# Side-chain changes in a minibinder against a DUF3887 protein

The target was a DUF3887 domain-containing protein from Planktothricoides. Its site lay mainly across beta strands and adjoining loops, a hydrophobic patch bordered by charged and polar side chains.

Target sequence: MKTSISLCLFGSLVFGTAIPAYAQAYSDVAYPEILAQSQTSEAIAQELIRLMAEGDFETAATKYDAEQKVTAENLEAEWSKFIQQNGDFKQQVEIRENLGNAVVITCEFEKQTIDLIVVLNEANEVISLNLPEN

Starting minibinder, 70 residues: QKITKQYFDKKTGRNYAVDENGNPVFSADKKGEKLFQYNSDGTLKATISMEPEQLKRLFLIMYEIYRPQQ

Co-folded model of the target and the binder:
Amino acid sequence: MKTSISLCLFGSLVFGTAIPAYAQAYSDVAYPEILAQSQTSEAIAQELIRLMAEGDFETAATKYDAEQKVTAENLEAEWSKFIQQNGDFKQQVEIRENLGNAVVITCEFEKQTIDLIVVLNEANEVISLNLPEN
Amino acid sequence: QKITKQYFDKKTGRNYAVDENGNPVFSADKKGEKLFQYNSDGTLKATISMEPEQLKRLFLIMYEIYRPQQ
């Protein structure tokens, strides 16, 4: 999957023209689809956390894979319990790690800083929001 | 829940990270292809499929995040 797999990926000219450096560019360039997916998963995770922090649990619930059967009421209850323990949400500090379909975001709350984890399916729908409780 | 230990269960073929009451928080299959997350009531919350190397890293990150602090 990593560097060794990317070396096996070949093909003809991506742009449909005779570009002399095609093979060289192919070997040294990160694929735009991989970069776009990373930015997409980060944006989705950050938006979910923002919606939860703003109390827009109805919109947050719409981001979930329907098979999860998550409701606005479920999200509100879970978030309220988490906030009761940790204090009000203050800000998202940074993206600690992006594993493609799992994004770890460091968030500041009144009482402590906590890493939250958002996991997506291949259709970029949420399957898990992890609120690590004590 | 905070994770206090982990163990391998031969019956399920999974490595479990459990809280102080023995309730599973998450687990991973021995092939390293799936990670299972659990609600506090013990029901399955999510099944995550990733490449083994990424799944191993996610497992480590989750184990760090859910460990006792303070």

None of these binders was made or tested, so all structures and binding outcomes are predictions.

In the starting model, the binder's helix laid L58, I61 and I65 across target residues L99, A102, V104, I117 and P132. Alongside, binder R57 and E64 formed salt bridges with target E97 and R96, respectively, while the binder's strands added hydrogen bonds and some packing. Each candidate was built on the best design so far, and its changes were kept only if it ranked better.

## I to N at position 65

Binder I65, in the helix, rested against target D115, I117 and P132. With asparagine there, the candidate ranked worse. N65 kept P132 and hydrogen-bonded to the D115 backbone, but lost I117, and binder M50 left target L99. The polar bond probably could not repay the lost hydrophobic packing.

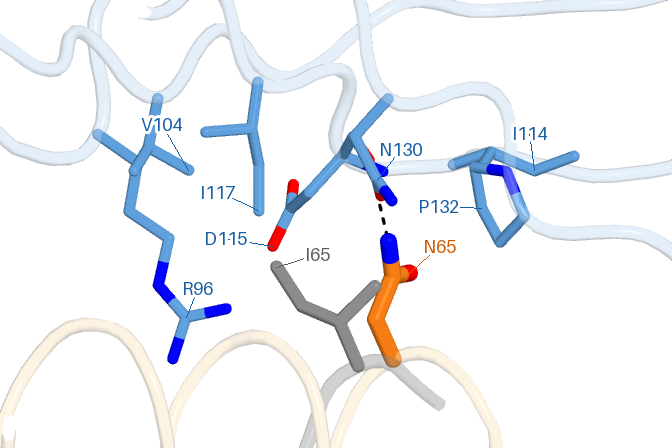
I to N at position 65, with the old side chain gray, the new one orange, and target residues including D115, I117 and P132 blue. Each close-up shows one of several predicted models, with close polar atoms joined by dashes; the text counts only contacts that most of the models share.

## E to A at position 51

The binder's loop residue E51 had no stable partner on the target. Alanine left the ranking about the same. It found no partner either, suggesting that this side chain mattered little.

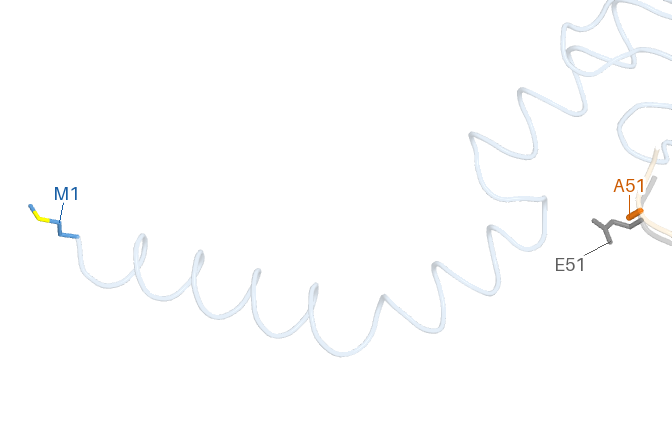
E to A at position 51, with target M1.

## S to Y at position 49 and L to I at position 58

Binder S49, on a strand, grazed target N101, while L58 in the helix sat against target L99 and A102. The pair of changes was predicted to bind far worse. The binder could no longer be placed reliably, so there were no new contacts to interpret, and this candidate could not separate the effects of added bulk and altered branching.

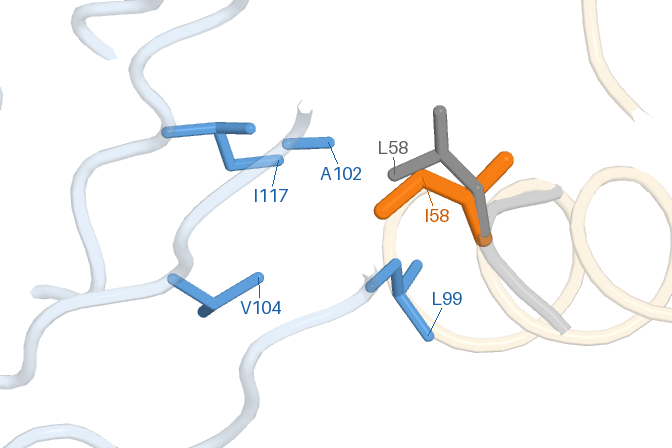
L to I at position 58, overlaid on the earlier pose, with target L99, A102, V104 and I117.

## R to Y at position 57

From the binder's helix, R57 lay along target L99 and E97, forming a salt bridge with the latter. Tyrosine ranked worse. Its ring still touched both residues, but the bridge disappeared, as did binder M50's contact with L99. Losing a positive charge beside the acidic E97 was the likely cost.

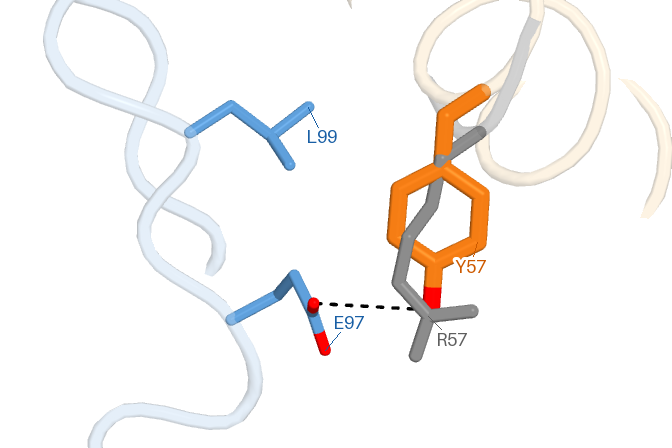
R to Y at position 57, with target E97 and L99.

## L to A at position 58

This change cut back the binder leucine that covered target L99 and A102. The candidate was predicted to bind worse. A58 reached only L99, and binder M50 and R57 both lost that residue. New strand contacts with target N101, V119 and N130 apparently could not replace the leucine's fit.

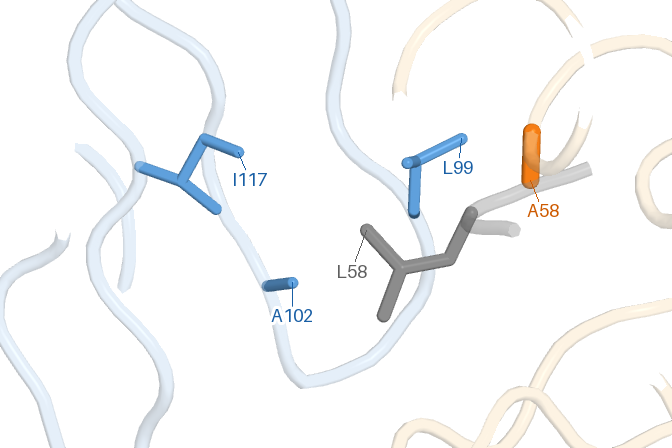
L to A at position 58, with target L99, A102 and I117.

## M to Y at position 50

M50, in the loop before the binder's helix, leaned on target L99. Tyrosine here ranked worse. It met target N101 instead, and the binder shifted on the site. One possibility is that its polar hydroxyl was hard to accommodate at the edge of the hydrophobic patch.

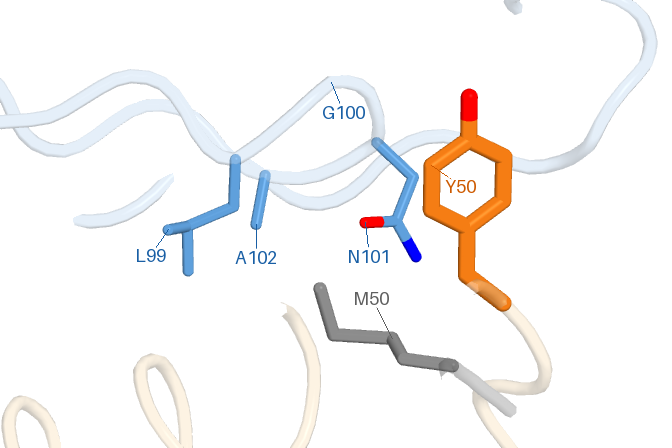
M to Y at position 50, with target L99, G100, N101 and A102.

## A to S at position 46

The binder's strand residue A46 made only glancing contact with target I127 and S128. Predicted binding was essentially unchanged with serine. S46 brushed target Q68 and I127, probably too lightly for its hydroxyl to matter.

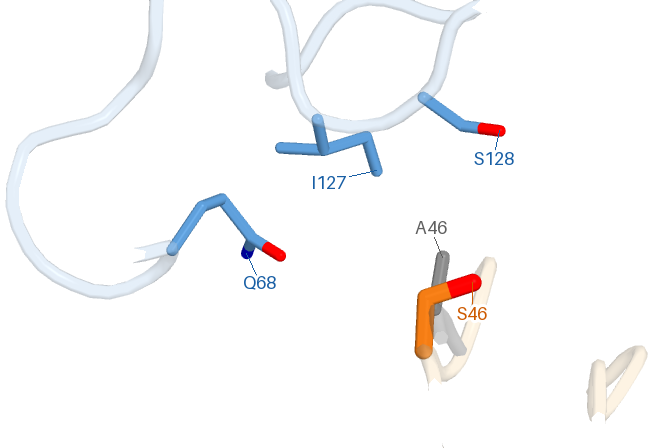
A to S at position 46, with target Q68, I127 and S128.

## M to L at position 50 and L to K at position 58

Binder M50 and L58 both touched target L99, with L58 also covering A102. This candidate ranked far worse, and no trustworthy arrangement of the complex emerged. Pushing a charged lysine onto a hydrophobic surface was a plausible cause, though neither change was tried alone.

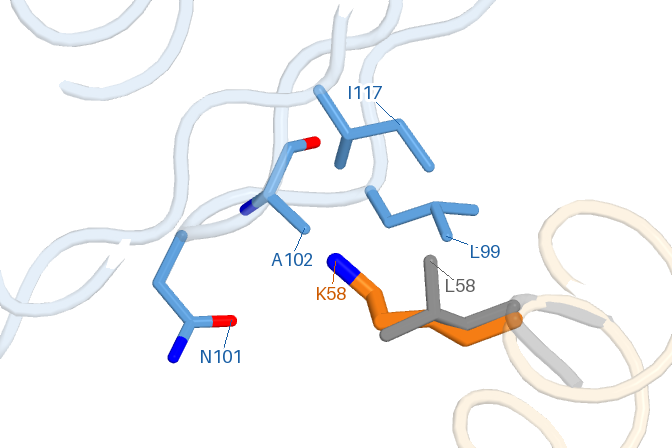
L to K at position 58, overlaid on the earlier pose, with target L99, N101, A102 and I117.

## R to K at position 57

Lysine replaced the binder arginine that paired with target E97 and lay against L99. The two versions ranked about the same. K57 retained only the L99 contact, and binder M50 lost its own. The salt bridge itself therefore seemed dispensable, perhaps because a positive charge remained near E97.

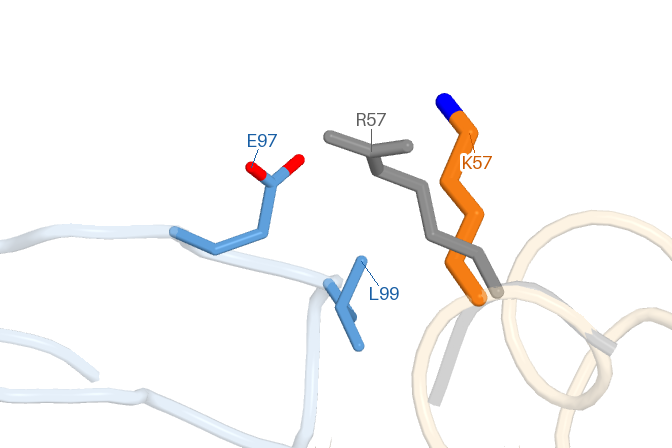
R to K at position 57, with target E97 and L99.

## Q to K at position 54

Early in the binder's helix, Q54 hydrogen-bonded to the backbone of target L99. Lysine was predicted to bind better, and this candidate replaced the starting sequence as the best design so far. K54 traded the hydrogen bond for packing against L99. Lysine's long hydrocarbon stem may have suited the leucine while leaving its charge in water.

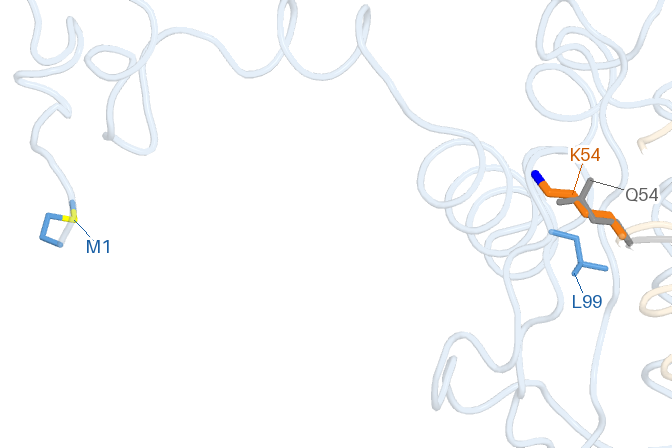
Q to K at position 54, with target M1 and L99.

## K to G at position 2

K2, in the binder's opening loop, touched the target's terminal N134. Swapping in glycine made no real difference to the ranking. G2 held no lasting contact, so this meeting of chain ends was probably worth little.

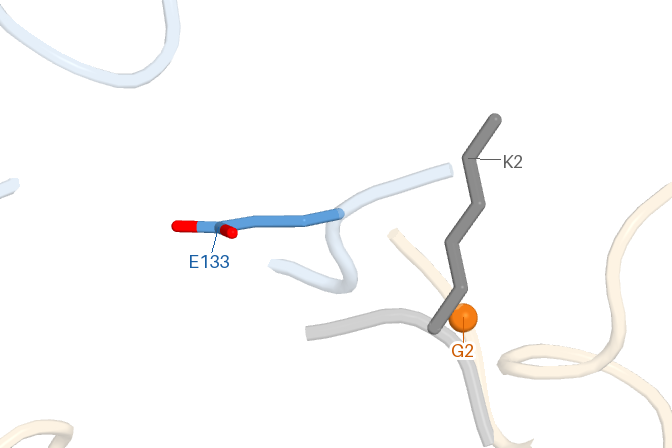
K to G at position 2, with the old binder overlaid on the new pose and target E133 drawn.

## R to V at position 57

Binder R57 still bridged to target E97 and touched L99, though it sat near the like-charged target R96. Valine ranked worse. It reached only L99. Taken with tyrosine and lysine, this suggested a preference for a long, positive side chain, and valine's low helix propensity may have added to the cost.

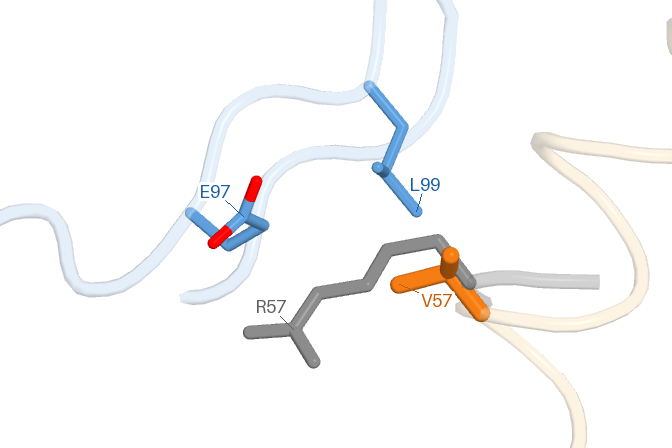
R to V at position 57, with target E97 and L99.

## I to V at position 65

This change trimmed one carbon from the binder isoleucine lying on target D115, I117 and P132. The candidate ranked better, and valine was carried forward. V65 kept D115 and P132 but not I117; binder Y66 gained packing against target N130, and binder S49 lost a backbone hydrogen bond to target N101. A smaller group that stayed nonpolar, unlike asparagine, may have let the helix settle more comfortably.

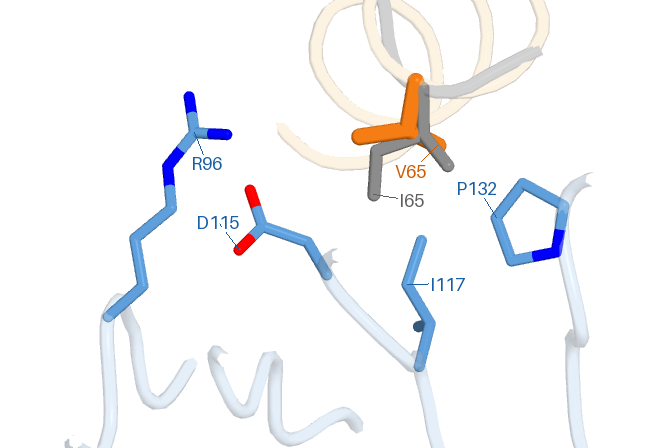
I to V at position 65, with the old binder overlaid on the new pose beside target R96, D115, I117 and P132.

## K to L at position 45 and E to F at position 53

The binder's strand residue K45 now formed a salt bridge with target E78, while E53 in the helix had no regular partner. Together the changes left the ranking roughly level and were not kept. L45 only skimmed target Q68, and F53 engaged nothing consistently. The E78 bridge did not appear essential.

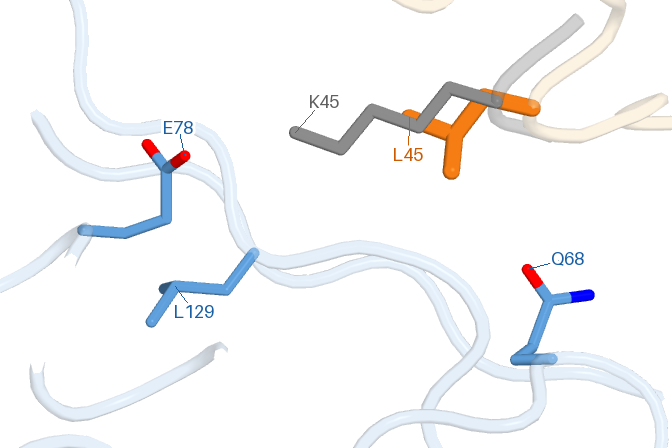
K to L at position 45, with target Q68, E78 and L129.

## L to E at position 60

L60 sat in the binder's helix without a persistent target contact. The glutamate version ranked about the same and was set aside. E60 also stayed free of the target, which probably explained why a charge was tolerated.

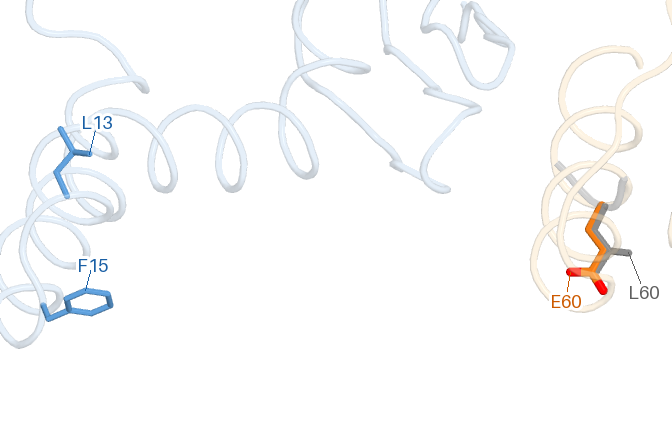
L to E at position 60, with target L13 and F15.

## I to V at position 3 and L to E at position 60

The same glutamate was combined with a change at I3, in the binder's opening loop; neither original residue had a stable target contact. This candidate was predicted to bind better, and both changes were kept. Neither new side chain engaged the target, although binder M50 regained its packing against target L99. Since E60 alone had been neutral, the gain presumably came from V3 or the combination, by a route the contacts did not reveal.

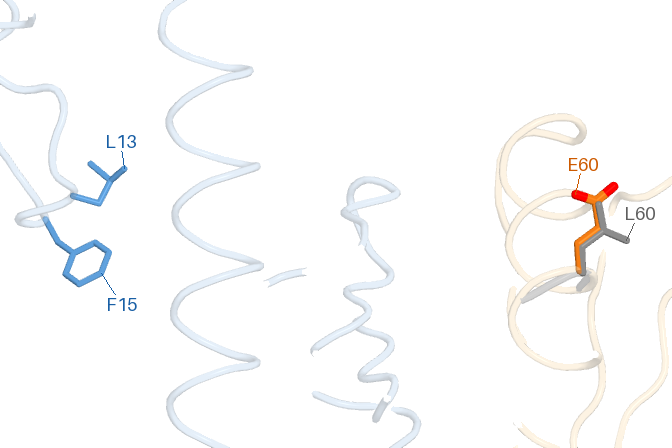
L to E at position 60, shown with target L13 and F15.

## S to E at position 27

S27, on the binder's third strand, made no sustained contact with the target. Glutamate ranked better and joined the best design so far. E27 had no such contact either, so the interface offered no explanation.

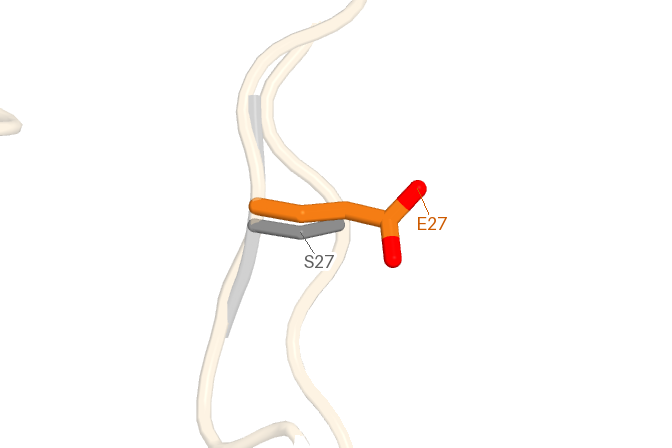
S to E at position 27, with no target residue near enough to draw.

## M to F at position 50

Binder M50 by now lay against both target L99 and A102. With phenylalanine, the candidate was predicted to bind better, and the change was retained. F50 rested on target N101 and A102. The binder's strand contacts rearranged too: F26 gained target S128, I48 moved from target V119 to N101, and Q37 exchanged its hydrogen bonds to target S128 and N130 for one to Q68.

A flat, nonpolar ring seemed to suit this target loop. Tyrosine's hydroxyl might account for the contrast between the two rings, but tyrosine had been tried in an earlier sequence.

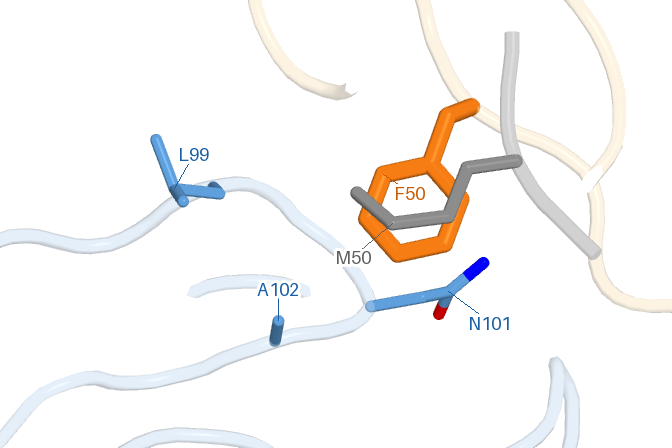
M to F at position 50, with target L99, N101 and A102.

## L to I at position 58

Binder L58, still seated on target L99 and A102, was now changed to its isomer alone. The candidate ranked far worse. I58 touched the same residues, but the binder shifted, and the strand contacts that had arrived with F50 reverted. Branching closer to the backbone probably altered how the helix sat. This change might also have sufficed to explain the earlier result with Y49.

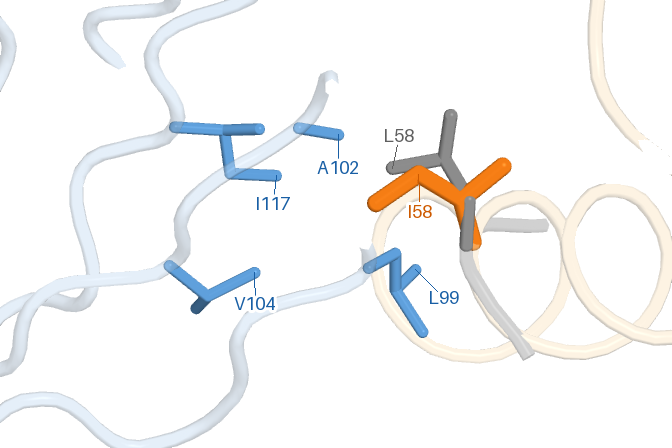
L to I at position 58, with target L99, A102, V104 and I117.

## The resulting design and the target's preferences

The best design overall came from the M to F change at position 50, and also carried V3, E27, K54, E60 and V65. It ranked far better than the start, and its interface was modelled with confidence.

Final sequence: QKVTKQYFDKKTGRNYAVDENGNPVFEADKKGEKLFQYNSDGTLKATISFEPEKLKRLFEIMYEVYRPQQ

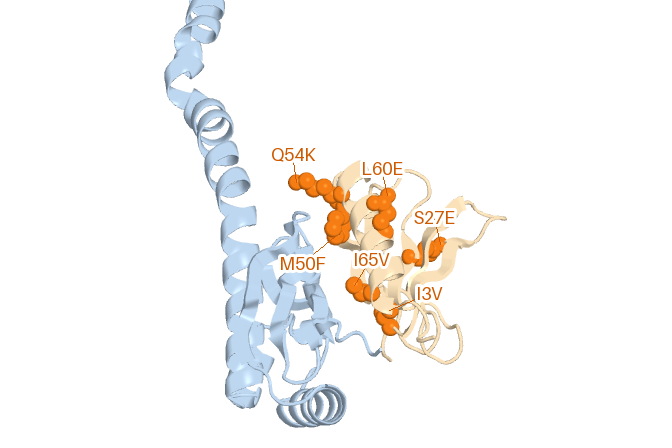
The whole final complex, with the target pale blue, the binder pale orange, and side chains that differ from the start as orange spheres.

The predictions favored a binder helix closely fitted to the target's hydrophobic patch. Leucine at binder position 58, over target L99 and A102, was the clearest preference. Around it, they favored phenylalanine at 50 against target N101 and A102, lysine at 54 along L99, and a small nonpolar valine at 65 against P132. Position 57 did best with a long, positive side chain near target E97. Binder I61 on target V104, E64 paired with target R96, and Y66 on target P132 were present in both the starting and final interfaces, but were never varied.

The predictions argued against shortening or rebranching L58, and probably against charging it. They also disfavored an uncharged residue at 57, asparagine at 65 and, at least in the starting sequence, tyrosine at 50. Peripheral positions were forgiving and sometimes brought unexplained gains, whereas on the hydrophobic patch, side-chain shape seemed to count for more than an extra hydrogen bond.